Substitutions in a minibinder against a Glycomyces YbaB/EbfC protein

The target is a nucleoid-associated protein of the YbaB/EbfC family from Glycomyces. Its site consists of an exposed strand edge, a helix and the short segment joining them. Every structure and binding call here comes from computation rather than experiment.

Target sequence: MSDSSEAMQARTREIERMAAEARGEAVSEHGEVRVVAAAGGRIEELDLRMSAFELSGLELGELIVSTLRSAESQLDAQLTSAIQAAMGSLGAFTTEEEGR

Starting binder, 77 residues: SDEDDEERVVEWLKEFLEPLKDKGLIDEEGVKAITKVVKEIVKEVSSEELKLAYILLYVLDLVFGNGKDVKVKVTED

Structure prediction before any mutation:
Amino acid sequence: MSDSSEAMQARTREIERMAAEARGEAVSEHGEVRVVAAAGGRIEELDLRMSAFELSGLELGELIVSTLRSAESQLDAQLTSAIQAAMGSLGAFTTEEEGR
Amino acid sequence: SDEDDEERVVEWLKEFLEPLKDKGLIDEEGVKAITKVVKEIVKEVSSEELKLAYILLYVLDLVFGNGKDVKVKVTED
Repeated sequence: MSDSSEAMQARTREIERMAAEARGEAVSEHGEVRVVAAAGGRIEELDLRMSAFELSGLELGELIVSTLRSAESQLDAQLTSAIQAAMGSLGAFTTEEEGR
Repeated sequence: SDEDDEERVVEWLKEFLEPLKDKGLIDEEGVKAITKVVKEIVKEVSSEELKLAYILLYVLDLVFGNGKDVKVKVTED
């Protein structure tokens, strides 16, 4: 019982590492806004073109939020795929490589 | 004329911040703090395009940068 706890802790640390390294990117429909999101929905990059300033305040605010949501969705998808691949290739239900 | 510009920029700013507030990226105290700084930017910068660029860079750095390694930039078309 306690040996499987150690394997679970190691798996948790790996998942946390993958999450910390995951990134998502999105660009608005007309290219005014590009966002790169990192873990926890944090923005890592935010690029605006000067054409973004032709928008009203509300339009630009909504565009940034919608672009961020798209980057977050891409981040979630990429993280899910990476975790699934890592868990599948490592035999997620085996602990034979740890403590035996 | 300067007061008219200030009113227009503050109104634009209020509209800009609304979606950010709705998403929970900033609260009312943040809006007050940003508005105070924006009024100073309006006094110091005469070009409308530069006012909005400075305001956007300041707000985006404050809300999203939060003193971390965030790359915020504005690119000419």

The binder's first helix lies along the target helix that includes Gly57 to Arg69. Its strand pairs with the target strand, Arg42 to Arg49, and its third helix meets target Ile43, Leu46, Leu48 and Phe53. Each round makes one substitution in the parent, the best design so far.

Round 1 is W12T. Binder Trp12, in the first helix, hydrogen-bonds to the backbone of target Leu55 and rests on Ser56, Gly57 and Leu60. W12T yields a looser predicted binder and is dropped. The variant cannot be placed reliably on the target; threonine is probably too short to cover the surface under the indole ring.

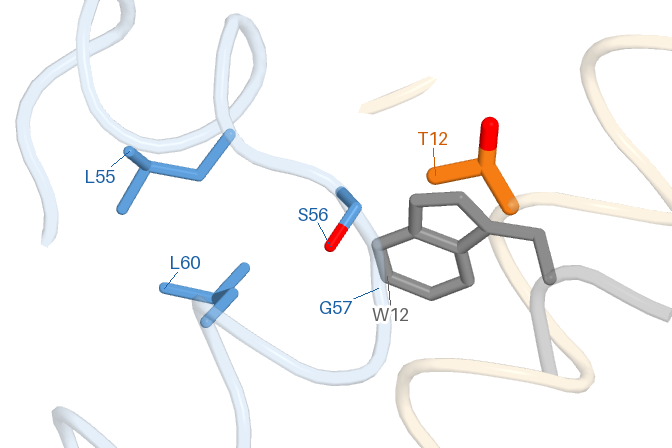
W12T, with the old side chain in gray, the new one in orange and target Leu55, Ser56, Gly57 and Leu60 in blue. Here and below, any dashes link polar atoms that lie close in one sampled model; the text goes by what most predictions agree on, which may be fewer bonds.

Round 2 is E15W. Binder Glu15, one turn along, touches target Gly57 and Leu58. Against the parent, the prediction is equivalent, so glutamate stays. Trp15 touches only target Leu58, suggesting that the large ring finds little extra surface to bury.

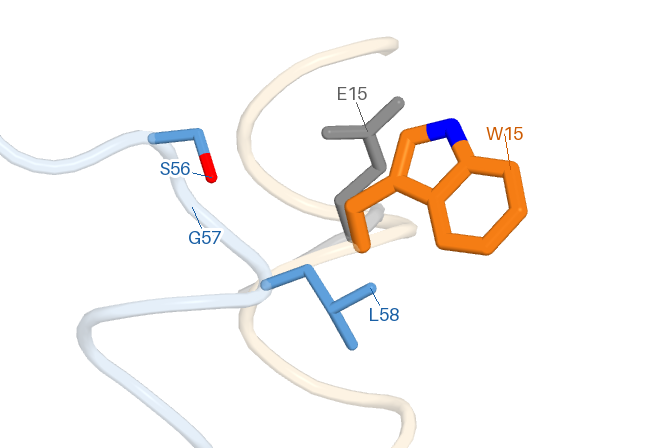
E15W beside target Ser56, Gly57 and Leu58.

Round 3 is F16H. Binder Phe16, also in the first helix, sits against target Gly57, Leu60, Gly61 and Ile64. Predicted call: far worse, not kept. No dependable pose emerges. Glycines leave a shallow hollow on a helix, here bordered by aliphatic side chains, and a smaller, more polar imidazole probably suits it poorly.

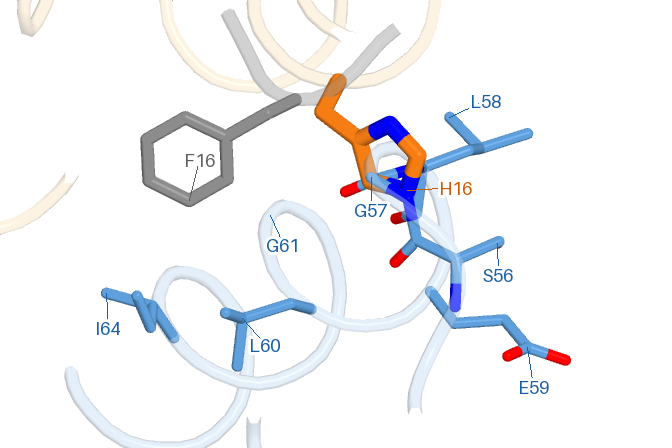
F16H laid onto the parent's pose, with target Gly57, Leu60, Gly61, Ile64 and their neighbors.

Round 4 is T75V. Binder Thr75, in the strand, makes backbone hydrogen bonds with target Leu48 and Met50. The substitution yields a binder predicted to match the parent, which stands. Val75 keeps those bonds and adds contact with target Asp47. Both side chains are beta-branched and favor strands, which may explain the tolerance.

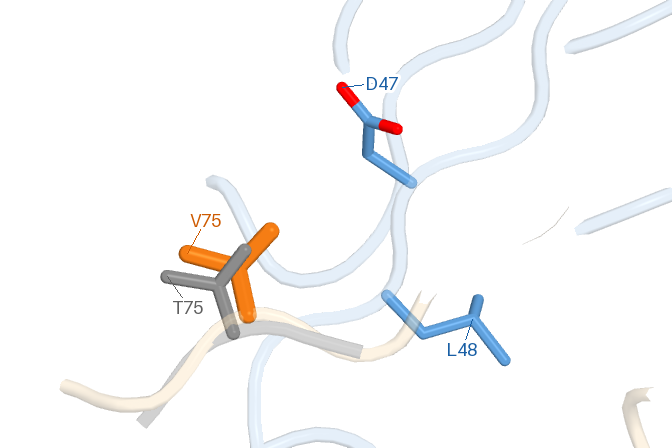
T75V with target Asp47 and Leu48.

Round 5 is K71R. Binder Lys71, in the same strand, pairs with the backbone of target Glu44 and Leu46 and leans on Glu45. K71R is logged as equivalent in predicted binding and is not adopted. Arg71 retains these contacts and forms a salt bridge with target Glu45, perhaps worth little because water competes for the charges.

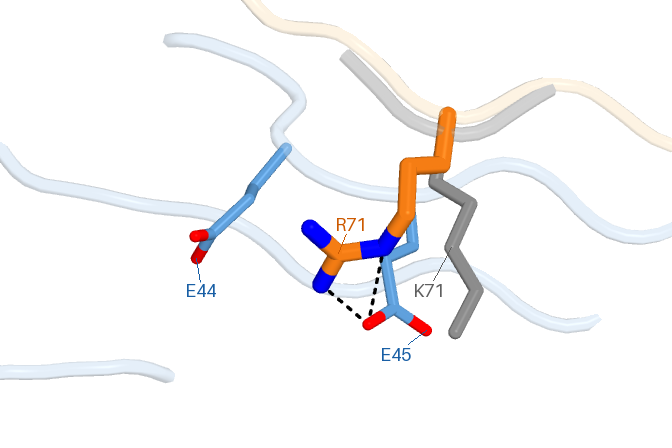
K71R near target Glu44 and Glu45.

Round 6 is D77F. Asp77, the binder's last residue, touches target Arg49 and Ser51 and hydrogen-bonds to the serine's backbone and side chain. Computed call: no difference, parent unchanged. Phe77 loses the bonds and only grazes target Arg49, so these terminal contacts seem to contribute little.

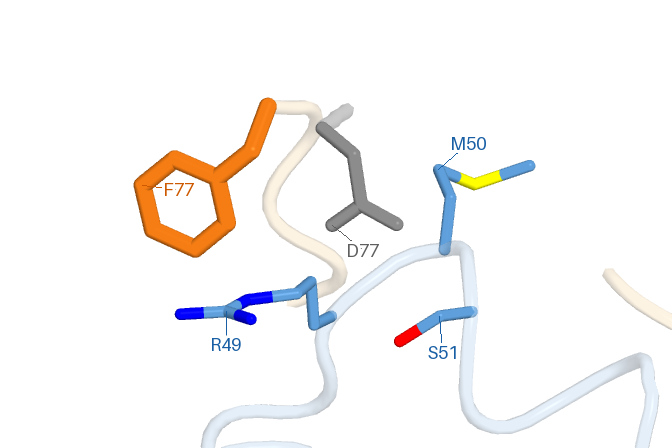
D77F with target Arg49, Met50 and Ser51.

Round 7 is W12Q, replacing the binder tryptophan that spans target Leu55, Ser56, Gly57 and Leu60. It yields a looser binder in the model and is set aside. Its placement is uncertain. Glutamine can donate a hydrogen bond, as the indole does, so the missing ingredient is plausibly the ring's breadth and rigidity.

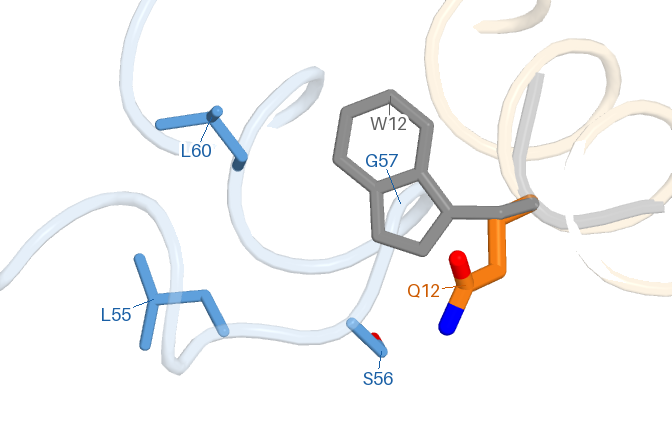
W12Q laid onto the parent's pose, with target Leu55, Ser56, Gly57 and Leu60.

Round 8 is F16Y, adding a hydroxyl to the binder ring that lies over target Gly57, Leu60, Gly61 and Ile64. Relative to the parent, predicted binding is far worse, and phenylalanine stays. There is no trustworthy pose to inspect, but the hollow may lack either room or a polar partner for the hydroxyl.

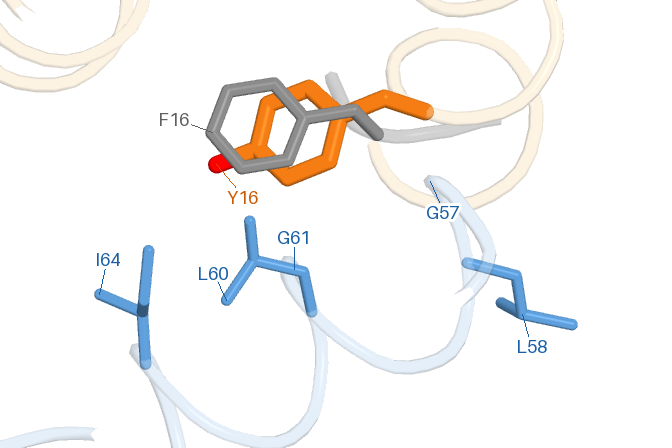
F16Y with target Gly57, Leu58, Leu60, Gly61 and Ile64.

Round 9 is K71V, at the binder lysine that pairs with target Glu44 and Leu46 and touches Glu45. Predicted call: no difference, lysine retained. Val71 loses the contact with target Glu45 but keeps the backbone bonds. Taken with K71R, this suggests that the position works mainly through its backbone.

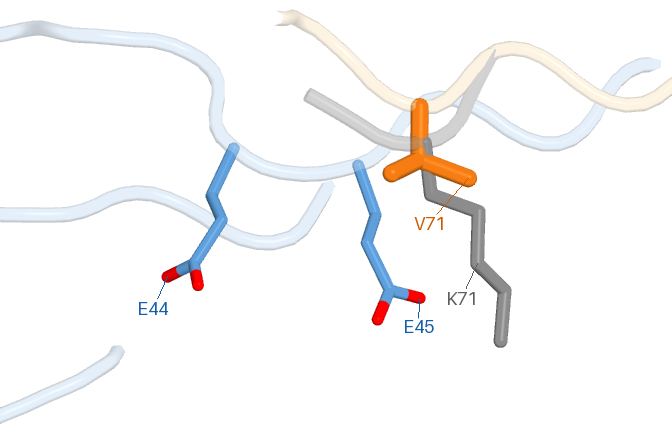
K71V beside target Glu44 and Glu45.

Round 10 is F16I, putting an aliphatic side chain where binder Phe16 meets target Gly57, Leu60, Gly61 and Ile64. This yields a far looser predicted binder and is discarded. The model settles on no reliable arrangement. Hydrophobicity alone appears insufficient, perhaps because a branched side chain cannot lie flat over the glycines.

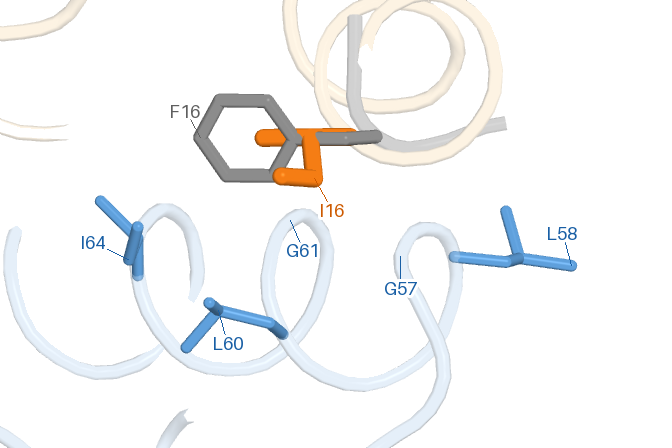
F16I with target Gly57, Leu58, Leu60, Gly61 and Ile64.

Round 11 is P19A. Binder Pro19, within the first helix, contacts target Leu58, Gly61 and Glu62. P19A is logged as better in predicted binding, and this variant becomes the parent. Ala19 touches target Leu58 and Gly61 but not Glu62. Elsewhere, binder Phe64 gains a backbone hydrogen bond with target Ile43, and binder Asn66 reaches target Arg42. Alanine restores the backbone NH that proline lacks, so a more regular helix may let the whole binder seat better.

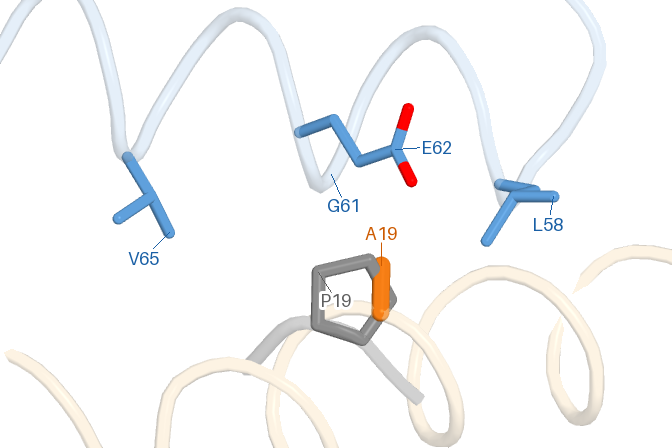
P19A with target Leu58, Gly61, Glu62 and Val65.

Round 12 is K73T. Binder Lys73, in mid-strand, pairs with the backbone of target Leu46 and Leu48 and lies against Asp47. Applied to the new parent, K73T yields looser predicted binding and is not kept. Thr73 preserves the pairing but loses target Asp47. Binder Phe64 also leaves target Ile64, while binder Asp77 gains contact with target Ser51. A long, positive side chain probably complements target Asp47 better, although no salt bridge is modelled there.

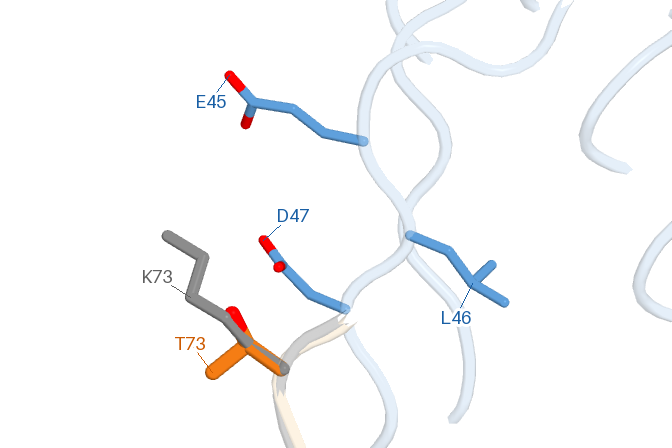
K73T across from target Glu45, Leu46 and Asp47.

Round 13 is L56R. Binder Leu56, in the third helix, rests on target Phe53. Against the parent, the prediction is far worse, so leucine stays. Arg56 still touches target Phe53, but binder Leu52 no longer does, and binder Phe64 loses its backbone bond to target Ile43 and its contact with Leu68. New contacts join binder Leu25, Phe64 and Asp77 to target Leu68, Leu46 and Ser51, respectively. A charge in this nonpolar patch likely costs desolvation and shifts the interface.

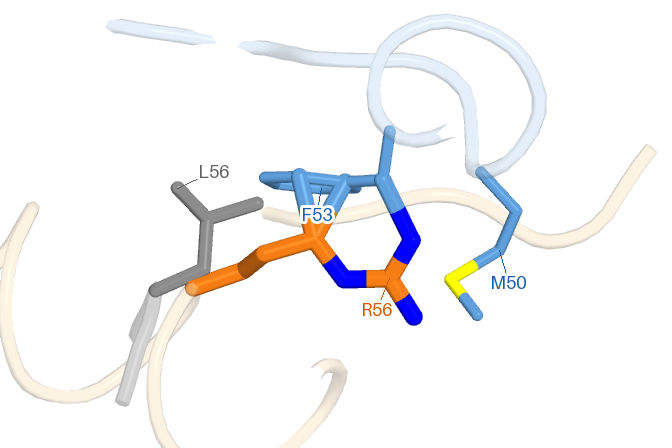
L56R, with the parent laid onto the variant's pose, near target Met50 and Phe53.

Round 14 applies F16I to the parent carrying Ala19, where binder Phe16 still covers target Gly57, Leu60, Gly61 and Ile64. Computed call: far worse, discarded. The binding geometry is again unresolved, so P19A apparently does not relieve the need for the ring.

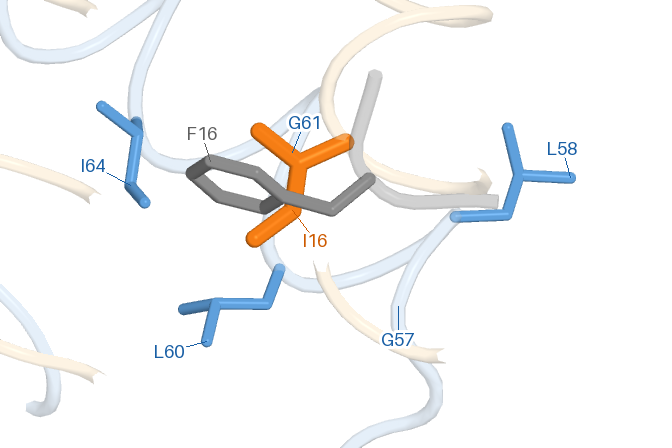
F16I near target Gly57, Leu58, Leu60, Gly61 and Ile64.

Round 15 is K23N. Binder Lys23, in the first helix, touches target Val65 in the parent. K23N yields a far tighter predicted binder and is carried forward with P19A. Asn23 keeps the Val65 contact, hydrogen-bonds to target Glu62 and uses its backbone to bond with target Arg69. Binder Ala19 now touches target Glu62 too, although binder Asp22 comes close to that like charge and binder Leu52 loses target Phe53. The short, neutral amide probably suits this polar patch, adding hydrogen bonds without placing a positive charge near target Arg69.

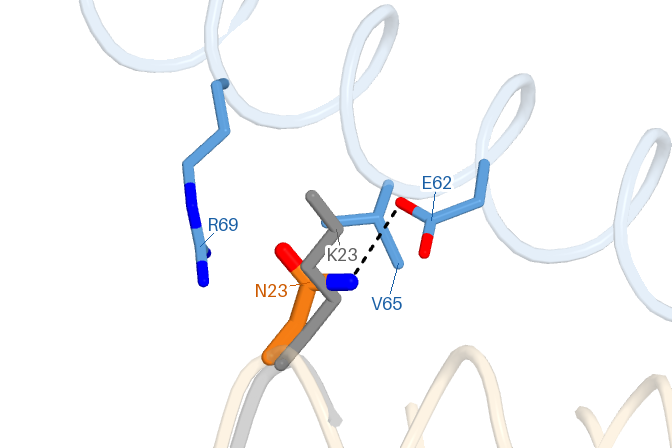
K23N with target Glu62, Val65 and Arg69.

Round 16 makes F16I in the P19A+K23N parent, whose Phe16 contacts target Gly57, Leu60, Gly61 and Ile64. It is logged as far worse in predicted binding and dropped. This time the contacts can be read: Ile16 reaches target Gly57 and Leu60 but misses Gly61 and Ile64. Neighbors shift as well, with binder Trp12 gaining target Phe53 and binder Ala19 losing target Leu58, among other changes. Isoleucine seems to fill only part of the hollow.

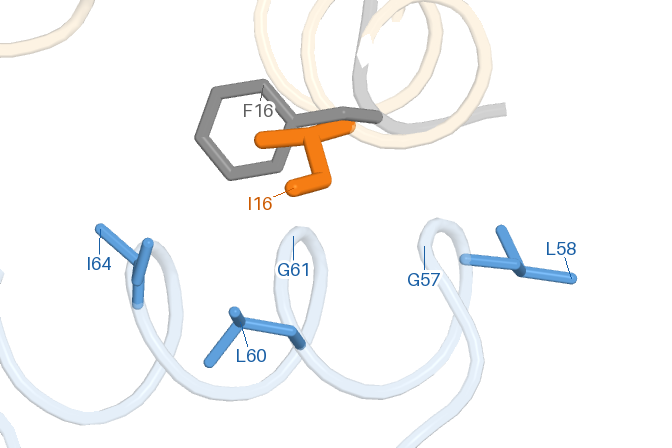
F16I alongside target Gly57, Leu58, Leu60, Gly61 and Ile64.

Round 17 is L20F. Binder Leu20, in the first helix, just brushes target Val65. Predicted call: no difference, parent unchanged. Phe20 makes fuller contact with target Gly61 and Val65, and the contacts do not explain why this brings no benefit.

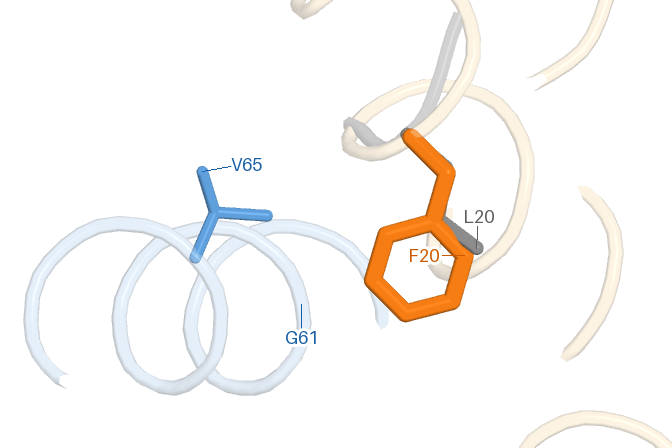
L20F with target Gly61 and Val65.

Round 18 is V74I. Binder Val74, in the strand, sits against target Met50 and Phe53. The substitution yields a binder computed to be equivalent to the parent, and valine stays. Ile74 has the same partners, so the extra carbon seems to fit without adding anything useful.

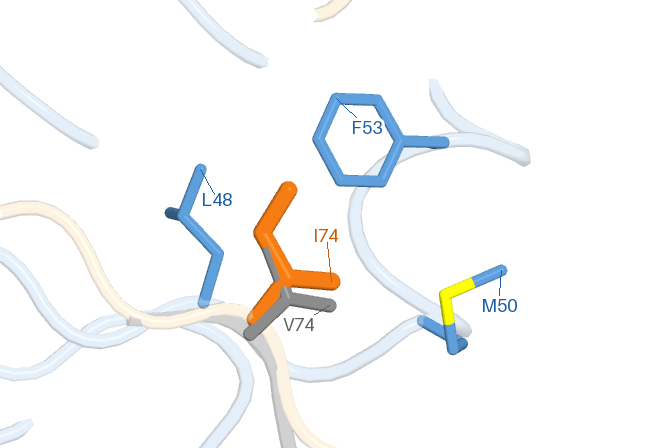
V74I with target Leu48, Met50 and Phe53.

Round 19 applies W12T to the current parent, where binder Trp12 bonds to the backbone of target Leu55 and covers Ser56, Gly57 and Leu60. Against this parent, predicted binding is far worse, and tryptophan stays. No credible pose is found, suggesting that the gains farther along the helix cannot replace the indole.

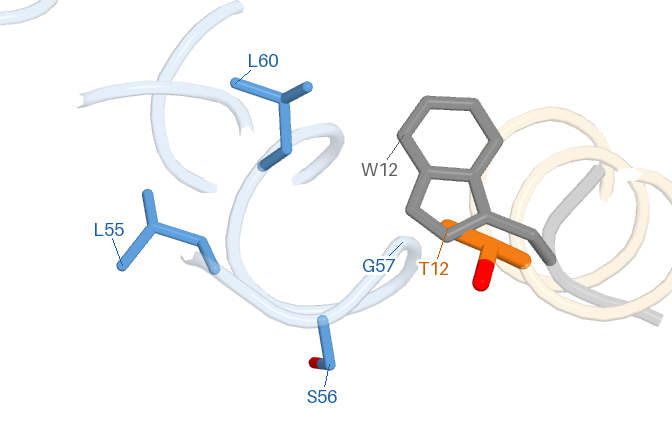
W12T beside target Leu55, Ser56, Gly57 and Leu60.

The best design overall is P19A+K23N, which has a confidently modelled interface and is predicted to bind far better than the start.

Final sequence: SDEDDEERVVEWLKEFLEALKDNGLIDEEGVKAITKVVKEIVKEVSSEELKLAYILLYVLDLVFGNGKDVKVKVTED

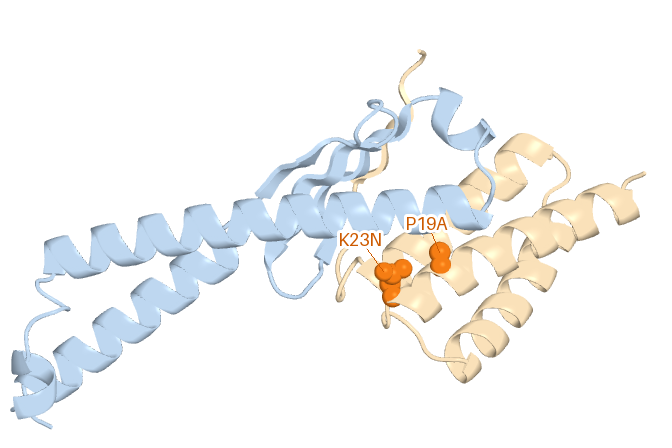
The final complex, with the target in pale blue, the binder in pale orange and the P19A+K23N side chains as orange spheres.

For this target, the predictions favor a binder helix that lays two aromatic rings on the surface around target Gly57, Leu60 and Gly61: tryptophan at binder position 12 and phenylalanine at 16. They disfavor threonine or glutamine at 12, and strongly disfavor histidine, tyrosine or isoleucine at 16. Farther along that helix, they prefer alanine to proline at 19, and asparagine to lysine at 23, within reach of target Glu62 and Arg69.

The models also pair binder positions 71, 73 and 75 with the target's strand edge. Positions 71 and 75 tolerate the side chains tried, whereas 73 does better with lysine than threonine beside target Asp47. Around target Phe53, the predictions favor nonpolar residues: valine or isoleucine at binder position 74, and leucine at 56, where arginine is to be avoided. Larger rings at binder positions 15, 20 and 77, or an added salt bridge at 71, bring no predicted gain.